# Side-chain requirements for a minibinder against a DUF1573 domain

The site poses a mixed chemical problem: a binder must cover exposed hydrophobic side chains on β-strands while accommodating the charged and polar groups around them. The target is a DUF1573 domain-containing protein from a Saprospiraceae bacterium. All structures and effects on binding described here come from computation, not experiment.

Target sequence: MPRATVRFDSAFYDFGTVREGAMVKHTFHFQNTGDQPYVIQDVKTSCGCTVPIWPKDTIPPGASGEINVEFNTNGKMGLQLKVIRVIGNSDPPQAMLQMSGEVRPGRKRKNKGH

Starting binder, 80 residues: SNAEERVLKLMSKSPEIAKALEELKKNPKEMKRKLRALIEKFFKFVENNPEVTEKEIEEFAEFIVELRKELKEKEKKQKQ

Structure prediction before any mutation:
Amino acid sequence: MPRATVRFDSAFYDFGTVREGAMVKHTFHFQNTGDQPYVIQDVKTSCGCTVPIWPKDTIPPGASGEINVEFNTNGKMGLQLKVIRVIGNSDPPQAMLQMSGEVRPGRKRKNKGH
Amino acid sequence: SNAEERVLKLMSKSPEIAKALEELKKNPKEMKRKLRALIEKFFKFVENNPEVTEKEIEEFAEFIVELRKELKEKEKKQKQ
Repeated sequence: MPRATVRFDSAFYDFGTVREGAMVKHTFHFQNTGDQPYVIQDVKTSCGCTVPIWPKDTIPPGASGEINVEFNTNGKMGLQLKVIRVIGNSDPPQAMLQMSGEVRPGRKRKNKGH
Repeated sequence: SNAEERVLKLMSKSPEIAKALEELKKNPKEMKRKLRALIEKFFKFVENNPEVTEKEIEEFAEFIVELRKELKEKEKKQKQ
């Protein structure tokens, strides 16, 4: 079966440093650079704290698309590496994307001694 | 741990990845650049090897986080 060819503008996003509680959002841009229609069959993430949104319809040859990803930093601390695997009818059949950065402790809200 | 053993075994299937890991452990100078290169080599391997599971990829990500912590602690002690 003929396979699509897909190119991501960048497969890597460095979100720098955020405080715990922040919602990290990023859009990965891609283009179908081949002559076959491209279909994303699934997007898998390394944890439930990372939620992807992707186009469900076919991406025609030459057309572009977006994968939106949100990473909820609640309960996370220190260095983070979140992997997103885009599975489709391409060759290779999956693209690997990542988000990385550091999550610092949230702001103090109250003294424990009250 | 068993998870670390599984990751190391998986990474050893690619001589390029195994070599990059050894060079990083041996000389952690430019650690951020070397870690990024290691991750990219692993991702390229996974893209061409669909039998690699989501669990194995998650274990790799955790291994990288722990490796970075270990190398930073080693660098800190050498400066003392």

The binder meets the target through helices 3 and 4 and their connecting loop. Mutations are always in the binder, and each variant derives from the working design, the best so far.

## 1. Positions 43 and 47

The first variant changes F to Y at position 43 and E to H at position 47, both in helix 3. F43 rests on target V83, M96 and Q98, while E47 touches target P92, A95 and M96 and hydrogen-bonds to the M96 backbone. After these mutations, predicted affinity is far lower. No reliable pose emerges, so contacts cannot apportion the loss.

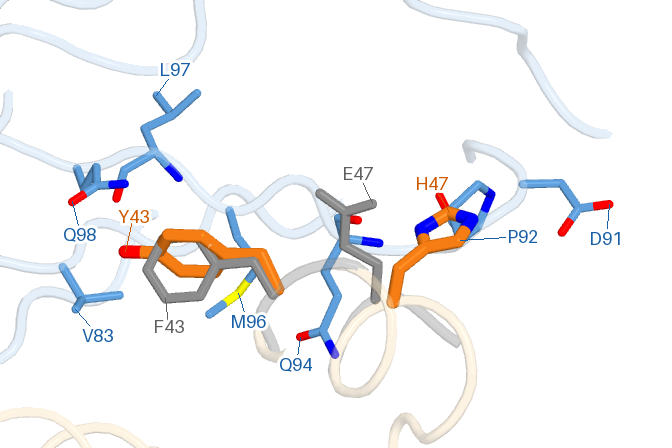
F to Y at 43 and E to H at 47, overlaid on the earlier pose near target V83, M96 and Q98, with old side chains gray, new ones orange and target residues blue. Only one of the repeated predictions is pictured each time, with dashes for its possible hydrogen bonds; the text follows the consensus of the predictions, so the two can differ.

## 2. Position 47

E to H at position 47 alone replaces the glutamate bonded to the target M96 backbone. It yields a looser predicted binder. Histidine touches only M96, the pose shifts, and binder V46 loses its backbone hydrogen bond to target Q94. The glutamate probably helps hold helix 3 in register.

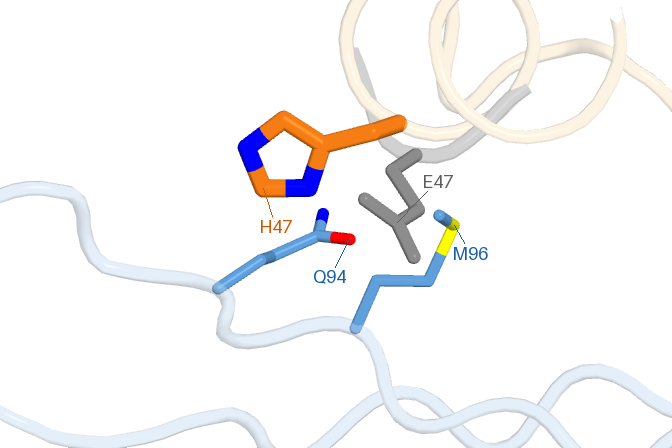
E to H at 47 near target Q94 and M96, with the old binder overlaid on the new pose.

## 3. Position 43

F to V at position 43 replaces the ring lying on target V83, M96 and Q98. The modelled interface becomes much weaker. Valine reaches only M96, and both the E47 backbone bond and the salt bridge from binder E54 to target R85 disappear. It appears too short for this patch.

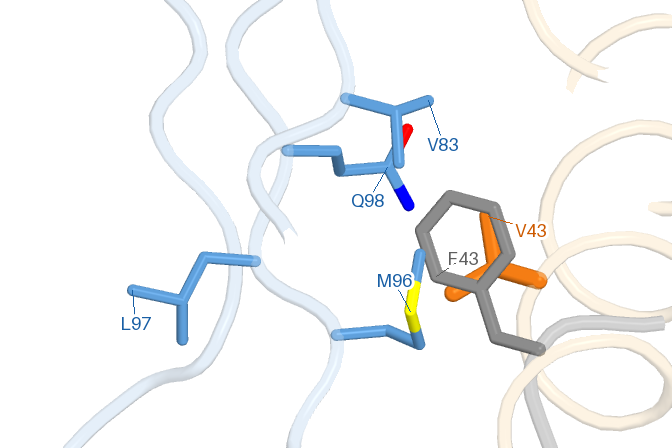
F to V at 43 beside target V83, M96 and Q98.

## 4. Position 43

F to L at position 43 exchanges the same ring for another aliphatic group. Next to the working design, this variant is predicted to bind better, and it is adopted. Leucine keeps all three target partners, suggesting that reach matters more than aromaticity. The contacts, slightly fewer elsewhere, do not explain the gain.

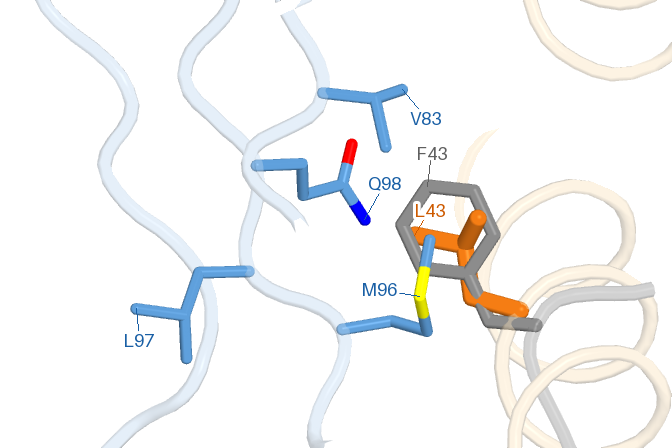
F to L at 43 beside target V83, M96 and Q98.

## 5. Position 64

I to L at position 64, in helix 4, alters a contact with target L81. Computed affinity comes out far behind. Leucine makes no persistent target contact, and binder E47 loses its backbone bond. Since the two residues are isomers, branching geometry is the likely cause.

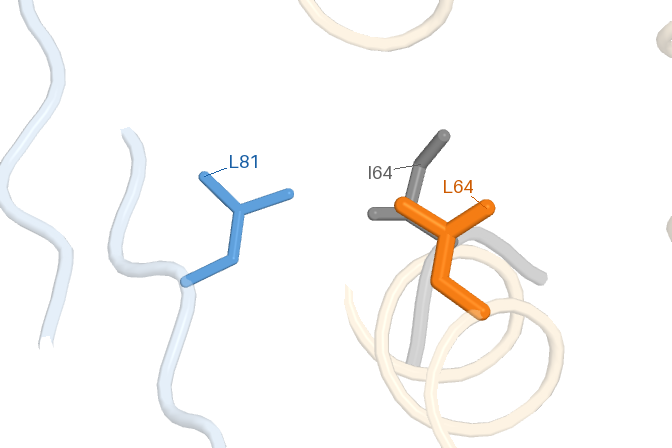
I to L at 64 near target L81.

## 6. Position 68

R to Q at position 68 replaces an arginine that lies against target L79 and pairs with target E102. Against the working design, it is predicted to lose on binding. Glutamine retains L79 but not the salt bridge, and binder L43 and E47 lose interactions with target M96. These combined losses may be responsible.

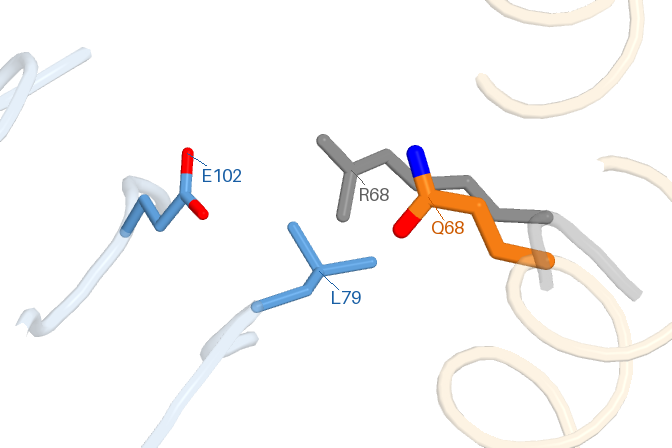
R to Q at 68 near target L79 and E102.

## 7. Position 47

E to D at position 47 concerns the side chain bonded to the target M96 backbone. Afterward, predicted affinity is far lower, and the complex cannot be modelled with confidence. Charge is conserved, so the carboxylate probably needs glutamate's extra methylene to reach its partner.

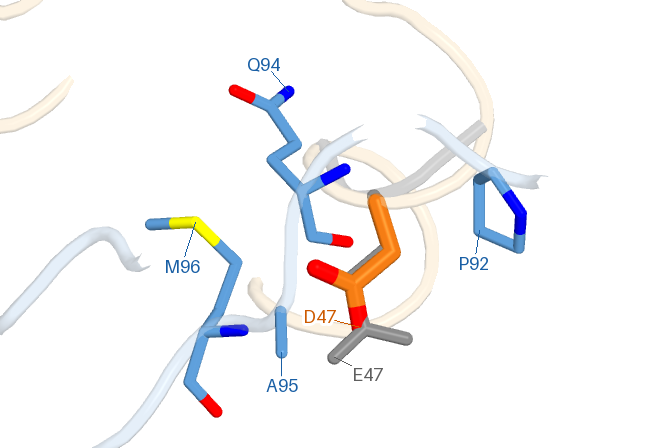
E to D at 47, overlaid on the earlier pose near target P92, A95 and M96.

## 8. Position 36

R to Q at position 36, in helix 3, replaces a residue that covers target F12 and forms a salt bridge with target D14. It yields a tighter predicted binder and is carried forward. Glutamine keeps F12 and gives up the bridge. A neutral side chain may suit this spot, although no new contact accounts for the improvement.

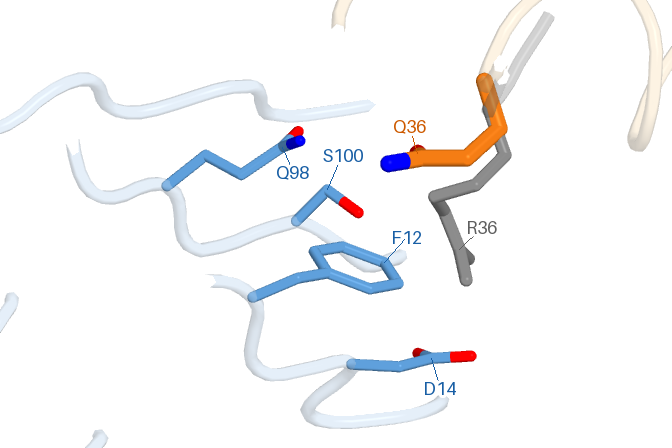
R to Q at 36 near target F12, D14 and Q98.

## 9. Position 36

Q to K at position 36 revisits the contact with target F12. The modelled interface becomes weaker. Lysine only grazes F12, while binder K32 loses its salt bridge to target D14 and binder E47 its backbone bond. As with arginine, positive charge here seems less suitable than an amide.

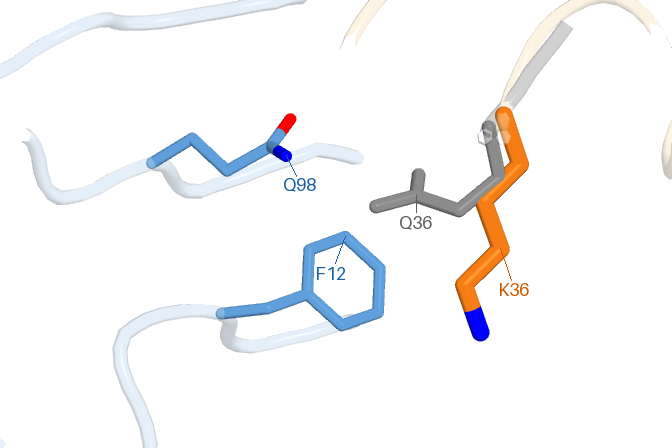
Q to K at 36 near target F12 and Q98.

## 10. Position 58

E to W at position 58, in helix 4, replaces a glutamate that just brushes target S46. The variant is predicted to bind about equally well and is not adopted. Tryptophan spreads over target T45, S46, V83 and R85, but binder V52 loses its backbone bond to R85 and binder E54 leaves target K44. Gains and losses may cancel.

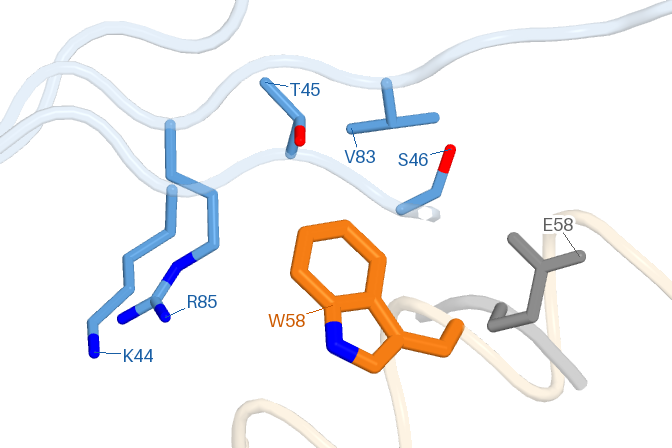
E to W at 58 beside target T45, S46, V83 and R85.

## 11. Positions 43 and 54

L to Y at position 43 accompanies E to Q at position 54. L43 contacts target V83, M96 and Q98, and E54 touches target K44 and pairs with R85. Computed affinity comes out about even, and the working design stands. Tyrosine adds target F12 and a hydrogen bond to Q98, while glutamine bonds to target R85 and the T45 backbone. Losses elsewhere, including the bridge to target D14, may offset these. Tyrosine thus appears tolerable in this context.

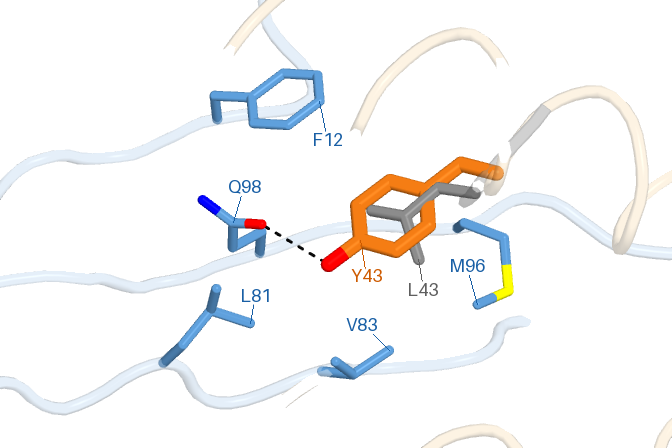
L to Y at 43 among target F12, V83, M96 and Q98.

## 12. Positions 47 and 54

E to R at position 47 and E to T at position 54 replace the glutamates bonded to the target M96 backbone and R85, respectively. The pair is predicted to lose on binding by a wide margin. Arginine touches target P92 and M96 without the backbone bond, and threonine keeps only a hydrogen bond to R85. Earlier variants make position 47 suspect, but neither mutation is isolated.

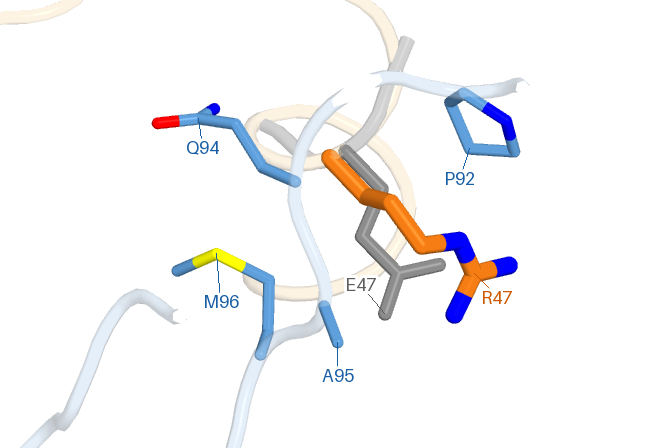
E to R at 47 near target P92, A95 and M96.

## 13. Positions 48, 49 and 52

This variant changes N to A at position 48, N to I at position 49 and V to Y at position 52, around the loop. The asparagines skim target P92 and Q94, and V52 makes a backbone hydrogen bond to target R85. After these mutations, predicted affinity is lower. All three replacements make only marginal contact and the R85 bond disappears, perhaps through a change in loop geometry.

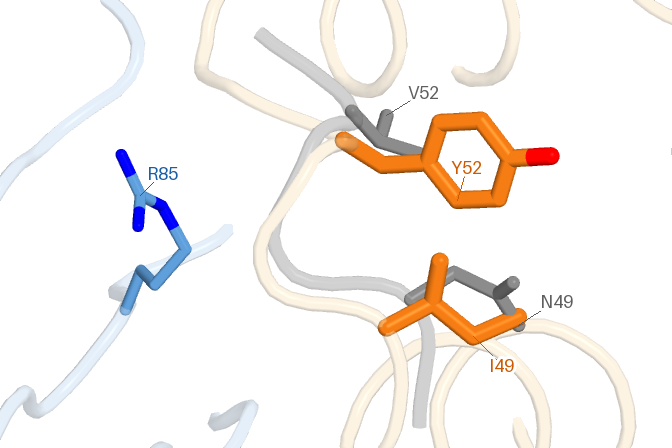
V to Y at 52 and N to I at 49 near target R85.

## 14. Positions 40, 48 and 61

E to S at position 40, N to R at position 48 and A to V at position 61 come together. E40 and N48 lie at the fringes of target Q98 and P92, and A61 rests on target L81. The combination yields a tighter predicted binder and becomes the working design. Binder S40 and Q36 now both hydrogen-bond to Q98, valine sits on L81, and arginine only brushes P92. Polar pairing and fuller packing may both help, but their shares are unresolved.

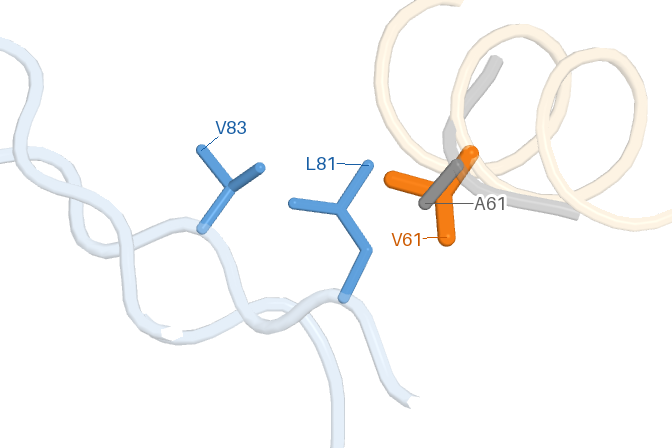
A to V at 61 beside target L81 and V83.

## 15. Position 58

E to A at position 58 truncates the side chain grazing target S46. The modelled interface is neither appreciably stronger nor weaker, and E58 stays. Alanine makes no lasting contact. Together with the tryptophan result, this suggests that the position contributes little.

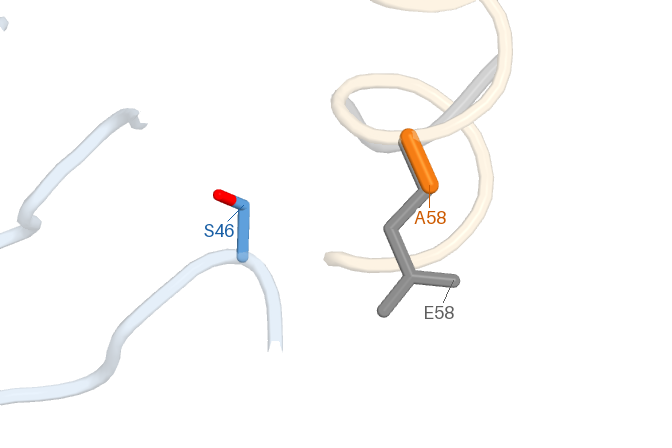
E to A at 58 near target S46.

## 16. Positions 54 and 68

E to Q at position 54 is paired with R to H at position 68. E54 contacts target K44 and R85, R68 contacts target L79, and they form salt bridges with R85 and E102, respectively. This variant is predicted to bind better, and both mutations are kept. Glutamine retains its partners and hydrogen-bonds to target R85 and the T45 backbone, while histidine stays on L79. Neither bridge therefore seems essential, although the gain cannot be assigned to one mutation.

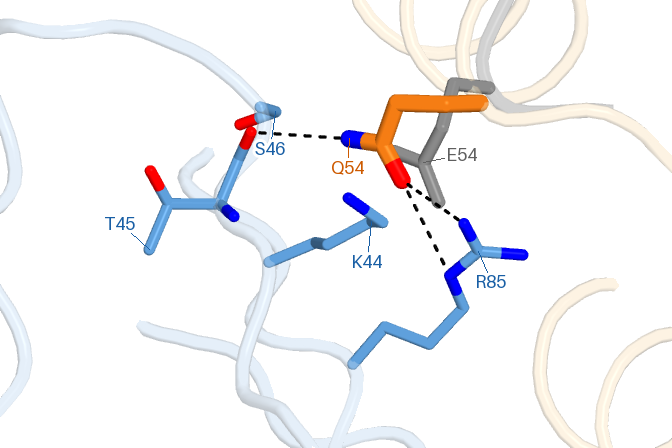
E to Q at 54 beside target K44, T45 and R85.

## 17. Position 8

L to E at position 8 changes a helix 1 residue with no persistent target contact. Computed affinity comes out about even, and L8 is retained. Glutamate likewise stays clear of the target, which probably explains the indifference.

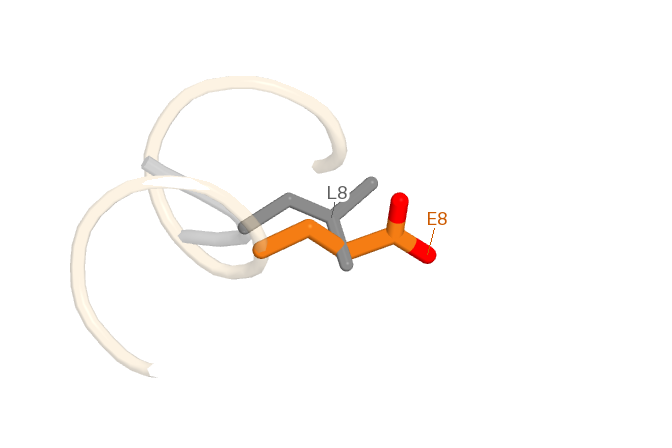
L to E at 8, with no target residue near enough to draw.

## The resulting design and its interface

Variant 16 is the best overall, with a confidently modelled interface and far better predicted binding than the start. It carries Q36, S40, L43, R48, Q54, V61 and H68.

Final binder: SNAEERVLKLMSKSPEIAKALEELKKNPKEMKRKLQALISKFLKFVERNPEVTQKEIEEFVEFIVELHKELKEKEKKQKQ

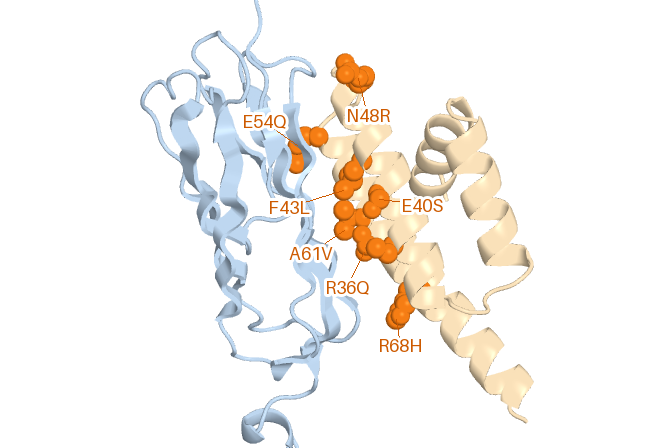
The final complex, with the target pale blue, the binder pale orange and side chains that differ from the start shown as orange spheres.

The predictions favor a fitted hydrophobic center: binder L43 over target V83, M96 and Q98, with binder I57 on V83, V61 on L81 and V83, and I64 on L81. They also favor glutamate at position 47, bonded to the target M96 backbone, and a neutral glutamine at position 36, beside target F12 and Q98. Binder S40, R48, Q54, V61 and H68 are supported only in combinations. In the final model, R48 pairs with target D91, Q54 bonds to target T45 and R85, and H68 covers target L79.

The predictions disfavor replacing binder E47, shortening position 43 to valine, leucine at 64, positive charge at 36 and glutamine at 68. Extra contact area, as at position 58, does not by itself improve computed binding.